The target is an ArsR family transcriptional regulator from Seleniivibrio, possibly one domain of it: MTQLDSAVEIIKSIADRNRMRILLMLNKRPMCVCELDAVLGIALSTISAHLKQMRSAGVITSEKDGRWVIYRISDDTSIRTIVSSLSGQLYDDTQVVEDLKMIDGISREECAKK

The starting binder is a nanobody: QVQLVESGGGLVQAGGSLRLSCAASGFTFSSNNMRWYRQAPGKEREWVAAIVSSTGSTYYADSVKGRFTISRDNAKNTVYLQMNSLKPEDTAVYYCNVVVQYGRSYDEKYWGQGTQVTVSA

The predicted pose of the binder on its target:
């Protein structure tokens, strides 16, 4: 895969309203699917498909932490640079501000207890 | 088509309680997360609470944790907000909200008209 092909796949993986929201939430902290569901309010299967697409492009990574699968932004410098630029352009967007405020009140422990 | 109708607002003294209701129609209620927001005069609308349909988990803004409780009754297509230990800063119009998914890349937010809550000192 060429550098051009990789760059195109990265952009394609975030070129969606809900995938962009996921990206910016994960930029604030690592999250599991149930936490993302609490904010997005769309079907879990759709969220999982979004996460798979972003992970396949190398934009996010996942790991198990006990029973949870935790997603986070990749440590790749080019990915971090892209995310930082988008965060800087969207810091005052109404939807993004709302999303980031909501995740302050959300934890995976609360998801598990219910 | 989607309709959300809030009720139960009113005037209450600080330390009092109110229970808000939101009657929902036009979508599959049991499959959708439900949320409460509020907007005080001259301020932006802020999130208050959420209840997740898949797990039943509840979430709250820090300003209301321990005082407010969100719940739902799927048989009545109704979401509730029990508000205890009310403070003057809780004075706002309270809105319920739902996000309805219509396709993989298409969803819509819906809002009710709101119900006024006024908390006097």
């Amino acid at each position: 895969m060429t550098q051009l092909d990789s760059a195109v796949e990265i952009i394609k993986s975030i070129a969606d309203r809900n995938r962009m929201r996921i990206l910016l939430m994960l930029n604030k902290r690592p999250m599991c699917v149930c936490e993302l569901d609490a904010v997005l309010g769309i079907a879990l299967s759709t969220i999982s498909a979004h996460l798979k697409q972003m992970r396949s492009a190398g934009v996010i990574t996942s790991e198990k932490d006990g029973r949870w699968v935790i997603y986070r932004i990749s440590d790749d410098t080019s990915i971090r640079t892209i995310v930082s630029s988008l965060s800087g352009q969207l810091y005052d967007d109404t939807q993004v501000v709302e999303d980031l405020k909501m995740i302050d009140g959300i934890s995976r422990e609360e998801c598990a207890k219910k | 088509q989607v309709q959300l109708v809030e009720s139960g607002g009113g005037l209450v003294q600080a330390g009092g309680s109110l229970r808000l209701s939101c009657a929902a129609s036009g979508f599959t209620f049991s499959s959708n997360n439900m949320r409460w927001y509020r907007q005080a005069p001259g301020k932006e609308r802020e999130w208050v609470a959420a209840i997740v349909s898949s797990t039943g988990s509840t979430y709250y803004a820090d300003s209301v944790k321990g005082r407010f409780t969100i719940s739902r009754d799927n048989a009545k297509n109704t979401v509730y907000l029990q508000m205890n230990s009310l403070k003057p800063e809780d004075t706002a119009v309270y809105y319920c909200n739902v996000v309805v998914q219509y396709g993989r890349s298409y969803d819509e937010k819906y809002w009710g008209q709101g119900t006024q809550v006024t908390v006097s000192a």

Residues are numbered sequentially along each chain, without an antibody numbering scheme. The site centers on target residues D37 to T46, flanked by D16 and N18 and by a stretch from Q95 to K114. All three of the nanobody's binding loops (CDR1, CDR2 and CDR3) meet it, along with some framework. Every structure and binding effect here is computed, not measured. Each mutant is made from and compared with the reference, the best design so far, beginning with the starting nanobody.

Q: What does D107->F in CDR3 do?

A: Predicted binding is greatly reduced. In the reference, D107 hydrogen-bonds to target N18 and rests against target I42. The mutant has no reliable placement on the target. Phenylalanine might suit an isoleucine neighbor, but it is bulky and cannot make the hydrogen bond, and either could matter.

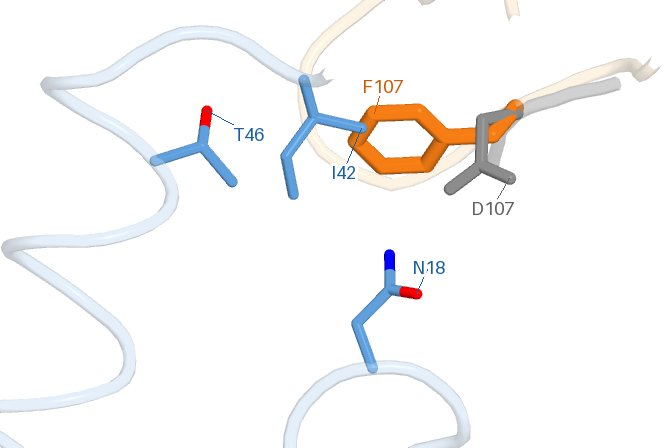
D107->F, overlaid on the reference pose near target N18, I42 and T46, with the old side chain gray, the new one orange and target residues blue. In every panel, a dashed line is a polar contact in that particular model; the text counts only contacts that most of the models share.

Q: How does R104->Y/S105->V, also in CDR3, fare?

A: It ranks far worse. R104 only grazes target T46, A49 and H50, while S105 hydrogen-bonds to target D16. Valine has no hydroxyl for that bond, but the mutant's pose is too uncertain to separate the two edits.

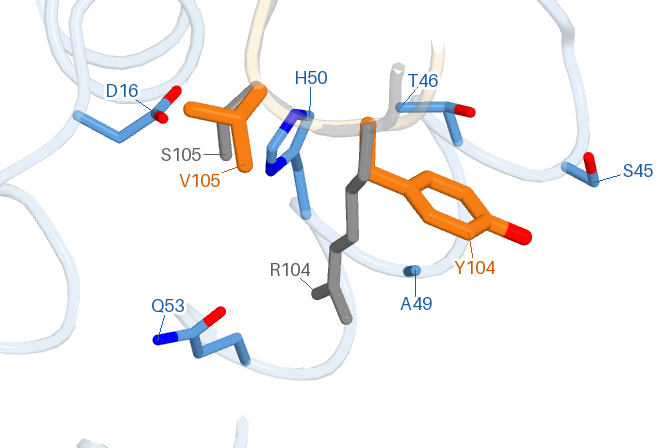
R104->Y/S105->V, overlaid on the reference pose near target D16, T46, A49 and H50.

Q: What about N32->Y in CDR1?

A: This is a poorer predicted binder. N32 has no consistent contact with the target, and the tyrosine just brushes target G41. The larger ring gains little, though the contacts do not explain the decline.

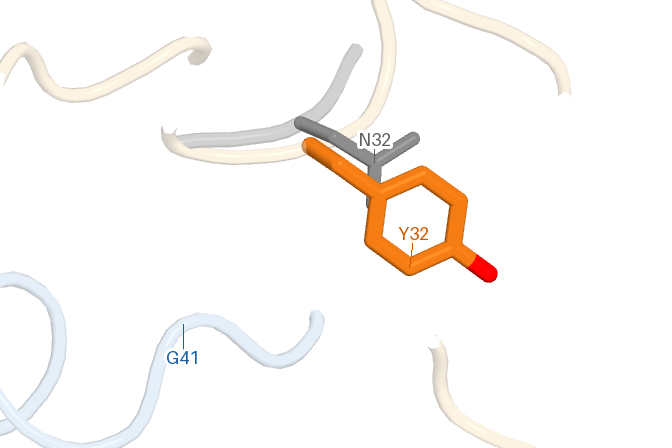
N32->Y beside target G41.

Q: What follows from N33->Y/T55->P, in CDR1 and CDR2?

A: The pair is computed to be highly unfavorable. N33 hydrogen-bonds to both the side chain and backbone of target D37 and lies against target G41, whereas T55 only skims target C111 and K114. No dependable pose emerges. A ring may not fit where the small amide does, and proline could also distort CDR2.

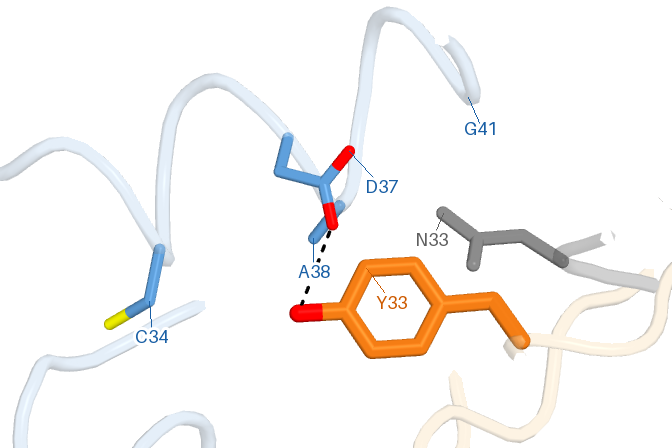
N33->Y with target C34, D37, A38 and G41.

Q: How does S105->Y/D107->Q in CDR3 compare?

A: It is a much poorer predicted binder. The edits replace the hydrogen-bond partners of target D16 and N18, and the complex can no longer be modelled with confidence. Both new side chains can form hydrogen bonds, so their extra length or the lost negative charge may be responsible.

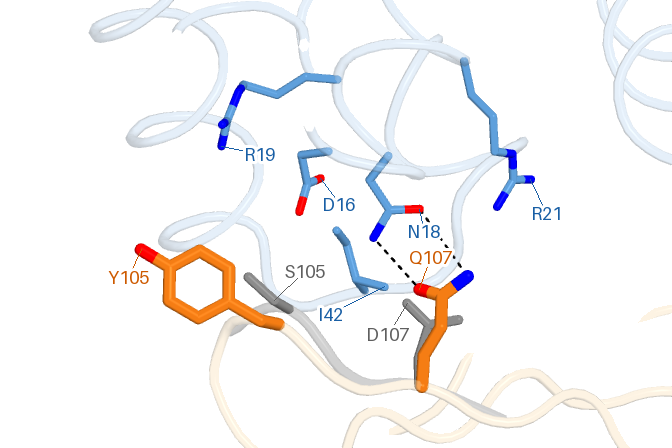
S105->Y/D107->Q with target D16, N18, R19, R21 and I42.

Q: What happens with Q101->N in CDR3?

A: The edit is predicted to destabilize the complex severely. Binder Q101 lies against target I42 and hydrogen-bonds to target T46 and the backbone of A43. With asparagine, the pose becomes uncertain. The amide is the same but sits one carbon closer to the main chain, which suggests that reach matters here.

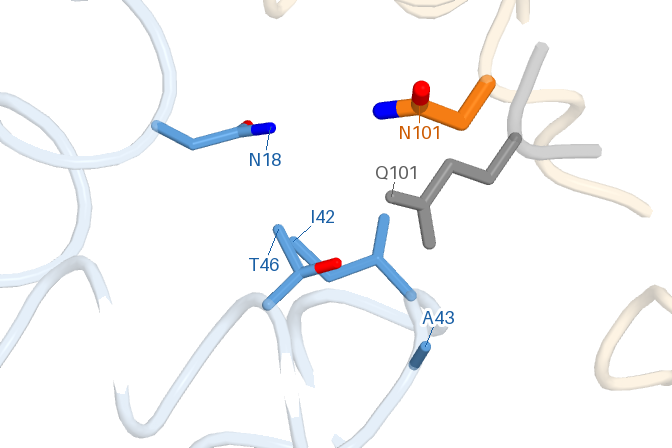
Q101->N with target N18, I42, A43 and T46.

Q: And G56->N/D107->G, in CDR2 and CDR3?

A: It ranks worse. Binder position 56 grazes target K114 before and after, while glycine at 107 gives up the contacts with target N18 and I42. Binder Y106 now meets target R17 and bonds to N18 through its own backbone. Binder T55 settles against target K114, and Y59 loses target C111. The new contacts may partly make up for the missing aspartate.

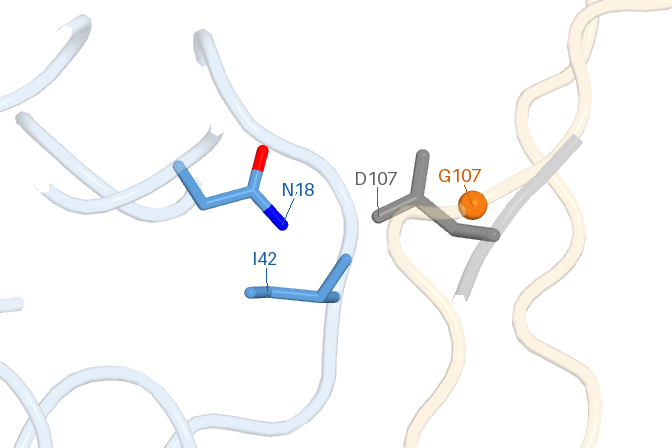
D107->G with target N18 and I42.

Q: Where does Y59->K/D107->V, in the same two loops, land?

A: Predicted binding is sharply reduced. Binder Y59 spreads across target A38, I106, E110 and C111, and a flexible lysine lacks that flat surface. Valine cannot replace the bond from D107 to target N18. With no trustworthy pose, the loss cannot be assigned to either edit.

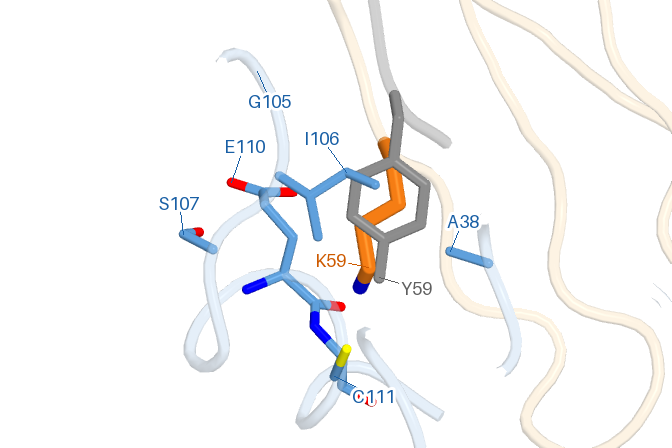
Y59->K with target A38, I106, E110 and C111.

Q: What is the effect of S57->A in CDR2?

A: Predicted binding is improved, and this mutant becomes the reference. Serine hydrogen-bonds to the backbone of target E110 and C111 and leans on K114, while alanine only lightly touches E110. Binder W47 gains contact with target G105, and Y59 loses target C111. The serine's bonds are evidently dispensable in the model, and removing them may let the nanobody sit more comfortably.

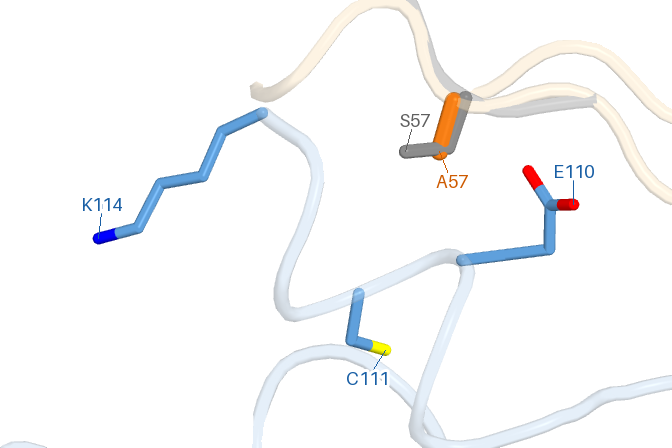
S57->A with target E110, C111 and K114.

Q: With A57 in place, how does R35->V/R104->T, in CDR1 and CDR3, fare?

A: It ranks far below the reference. R35 hydrogen-bonds to the backbone of target V39. In this reference, R104 lies against target H50 and bonds to Q53, although it also sits near the like charge of target R19. Both replacements are probably too short for these contacts, and the mutant's placement is unresolved.

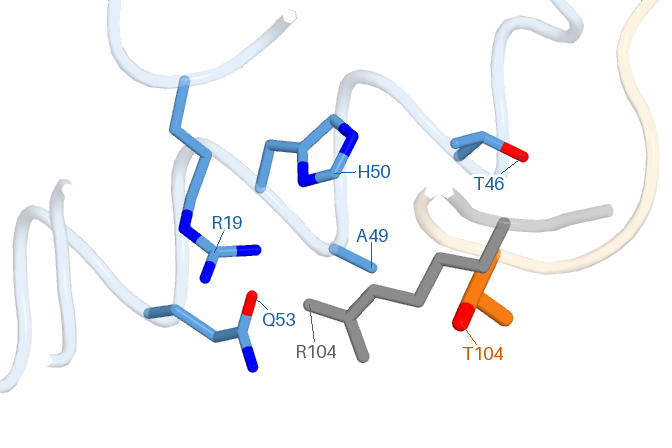
R104->T with target R19, H50 and Q53.

Q: What does N33->G/T58->R, in CDR1 and CDR2, do?

A: The pair is computed to be strongly unfavorable. Glycine loses both hydrogen bonds to target D37 and merely brushes G41. Binder position 58 stays at the fringe of target E110, with no salt bridge from the arginine. Binder V52 gains contact with D37, but the missing amide is the likeliest explanation for the drop.

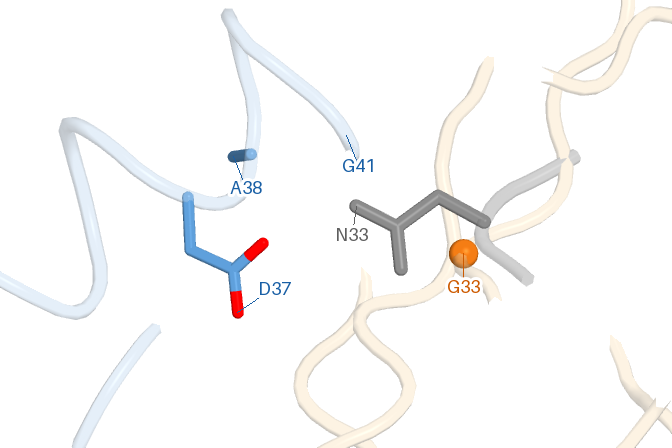
N33->G with target D37, A38 and G41.

Q: How about Y59->S/R104->K, in CDR2 and CDR3?

A: Predicted binding is much reduced. Serine is too small to cover target A38, I106 and E110 as the tyrosine does. Lysine keeps the charge of R104 but may not keep its contacts with target H50 and Q53. The pose is unreliable, so either edit could be the cause.

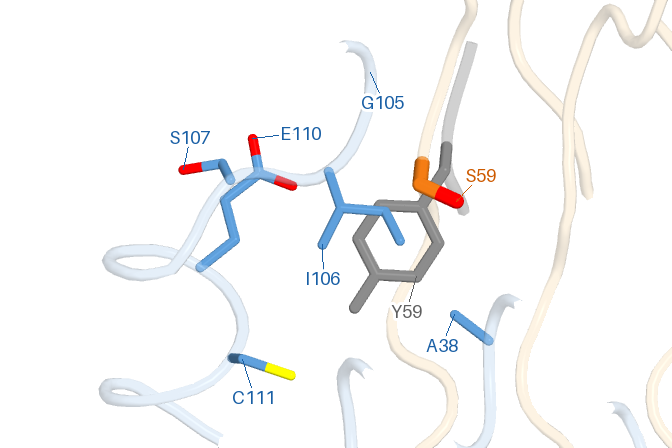
Y59->S with target A38, I106 and E110.

Q: What comes of R35->M/K109->Y, in CDR1 and CDR3?

A: This mutant is a far poorer predicted binder. K109 hydrogen-bonds to target Q95 and forms a salt bridge with target E98, a charge pairing that tyrosine cannot supply. Methionine also cannot make the bond from R35 to the target's V39 backbone. No clear pose is available to show which matters more.

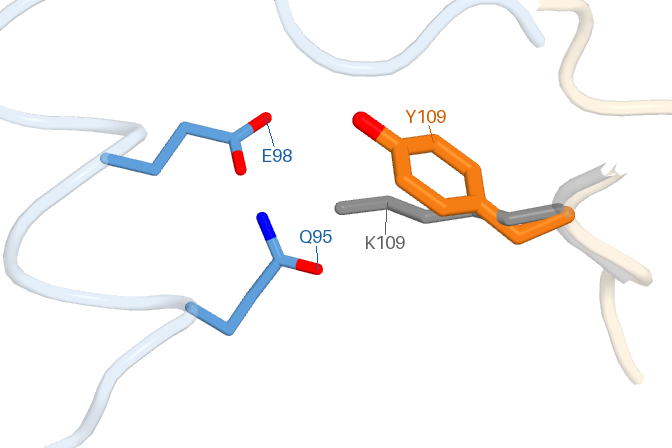
K109->Y, overlaid on the reference pose near target Q95 and E98.

Q: What about R35->F/V52->T, in CDR1 and CDR2?

A: The pair is predicted to stabilize the complex, and the new reference carries it along with A57. Phenylalanine trades the bond to the target's V39 backbone for nonpolar contact with target M102. Threonine, similar in shape to valine, still rests on target A38. Arginine is therefore not required at 35. A ring may suit this spot better than valine or methionine, but each was tried with a different second edit.

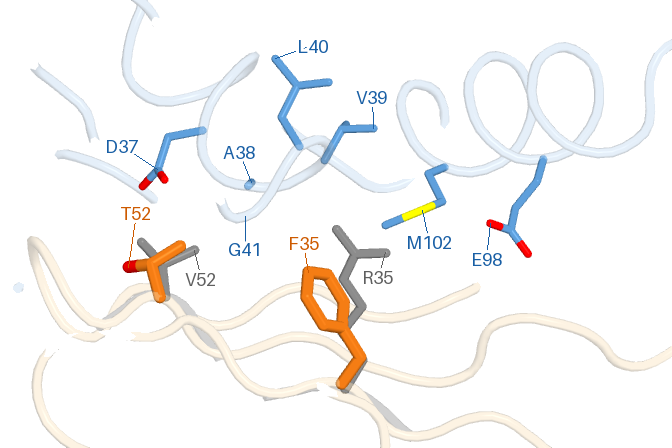
R35->F/V52->T with target A38, V39 and M102.

Q: What does V99->F in CDR3 change?

A: Predicted binding falls steeply. Binder V99 makes only glancing contact with target L40, G41 and I42, and with phenylalanine there is no convincing pose. Light contact need not mean spare room, and the ring may crowd the target or the binder's own loop.

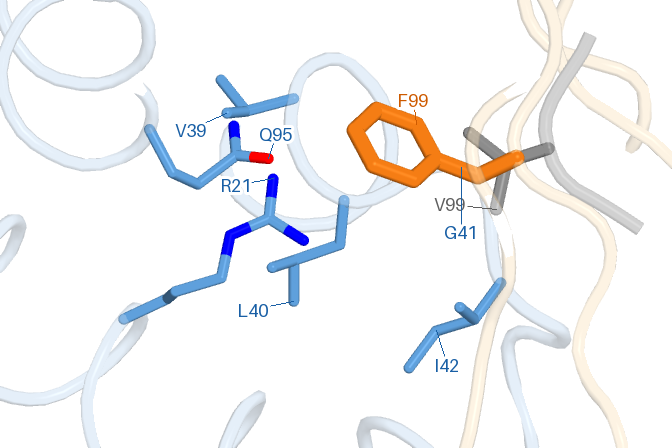
V99->F with target L40, G41 and I42.

Q: How does F35->Y/G103->S, in CDR1 and CDR3, compare?

A: It ranks better, and both edits join the reference. The ring at 35 no longer sits against target M102, and the tyrosine instead hydrogen-bonds to the backbone of target A38. Binder position 103 has no persistent target contact either way. Binder E46 gains a salt bridge with target K101, while S105 loses its bond to target D16. The added hydroxyl at 35 plausibly helps, though serine could also act through loop shape.

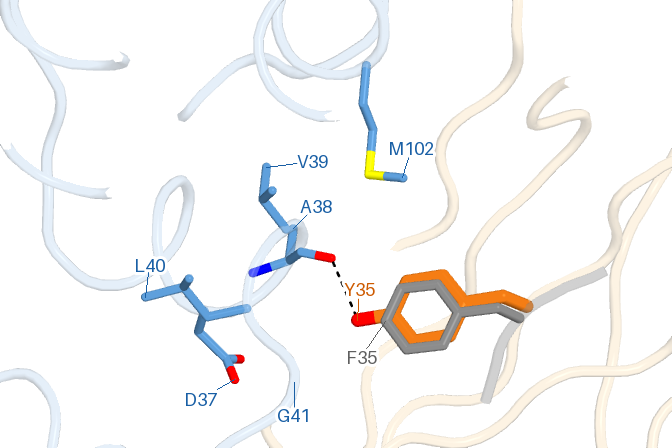
F35->Y with target A38, V39 and M102.

Q: What is the result of N33->Q/S54->T, in CDR1 and CDR2?

A: The pair is computed to be very unfavorable. Glutamine keeps the asparagine's contacts with target D37 and G41, but threonine loses the serine's bond to D37 and only grazes target L44. Binder Y35 gains a bond to the target's G41 backbone, while the E46 salt bridge and the contact of T52 with target A38 disappear. Slightly larger side chains around D37 may shift the whole fit.

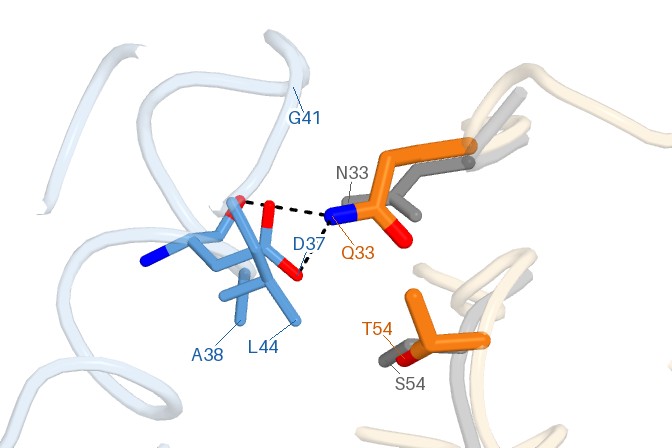
N33->Q/S54->T with target D37, A38, G41 and L44.

The best design overall carries R35->Y/V52->T/S57->A/G103->S. It is a far better predicted binder than the start, and its interface is modelled with confidence.

Its sequence is: QVQLVESGGGLVQAGGSLRLSCAASGFTFSSNNMYWYRQAPGKEREWVAAITSSTGATYYADSVKGRFTISRDNAKNTVYLQMNSLKPEDTAVYYCNVVVQYSRSYDEKYWGQGTQVTVSA

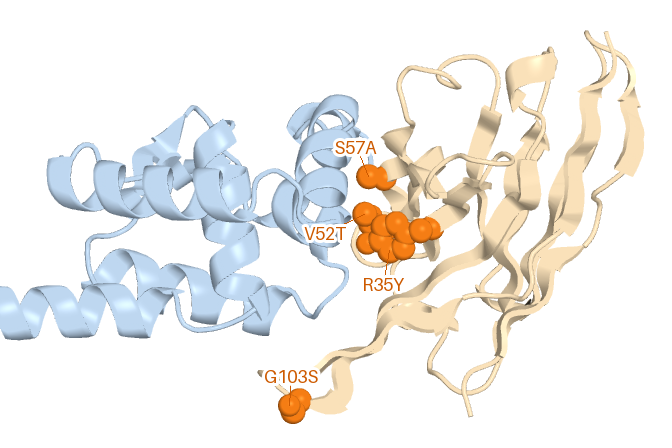
The final complex, with the target pale blue, the binder pale orange and side chains that differ from the start as orange spheres.

The predictions favor small polar side chains around target D37, namely binder N33 and S54, and a glutamine at binder 101, long enough to reach target A43 and T46. They favor D107 against target N18 and I42, and a positive K109 facing target Q95 and E98. Aromatic residues carry much of the rest. Binder Y35 bonds to the target's A38 backbone, W47 covers target M102 and G105, and Y59 spans target A38, I106 and E110. Binder T52 adds contact with A38, E46 pairs with target K101, and alanine is preferred to serine at 57. Many of these preferences rest on paired edits or on contacts alone, so they are less certain than those at 57, 101 and 107.

The predictions argue against aromatic bulk at binder 32, 99 and 107, and against shortening Q101. More tentatively, they discourage resizing the partners of target D37 or replacing Y59, R104 or K109. This target appears to favor side chains of the right length and shape over simply larger ones or more hydrogen bonds.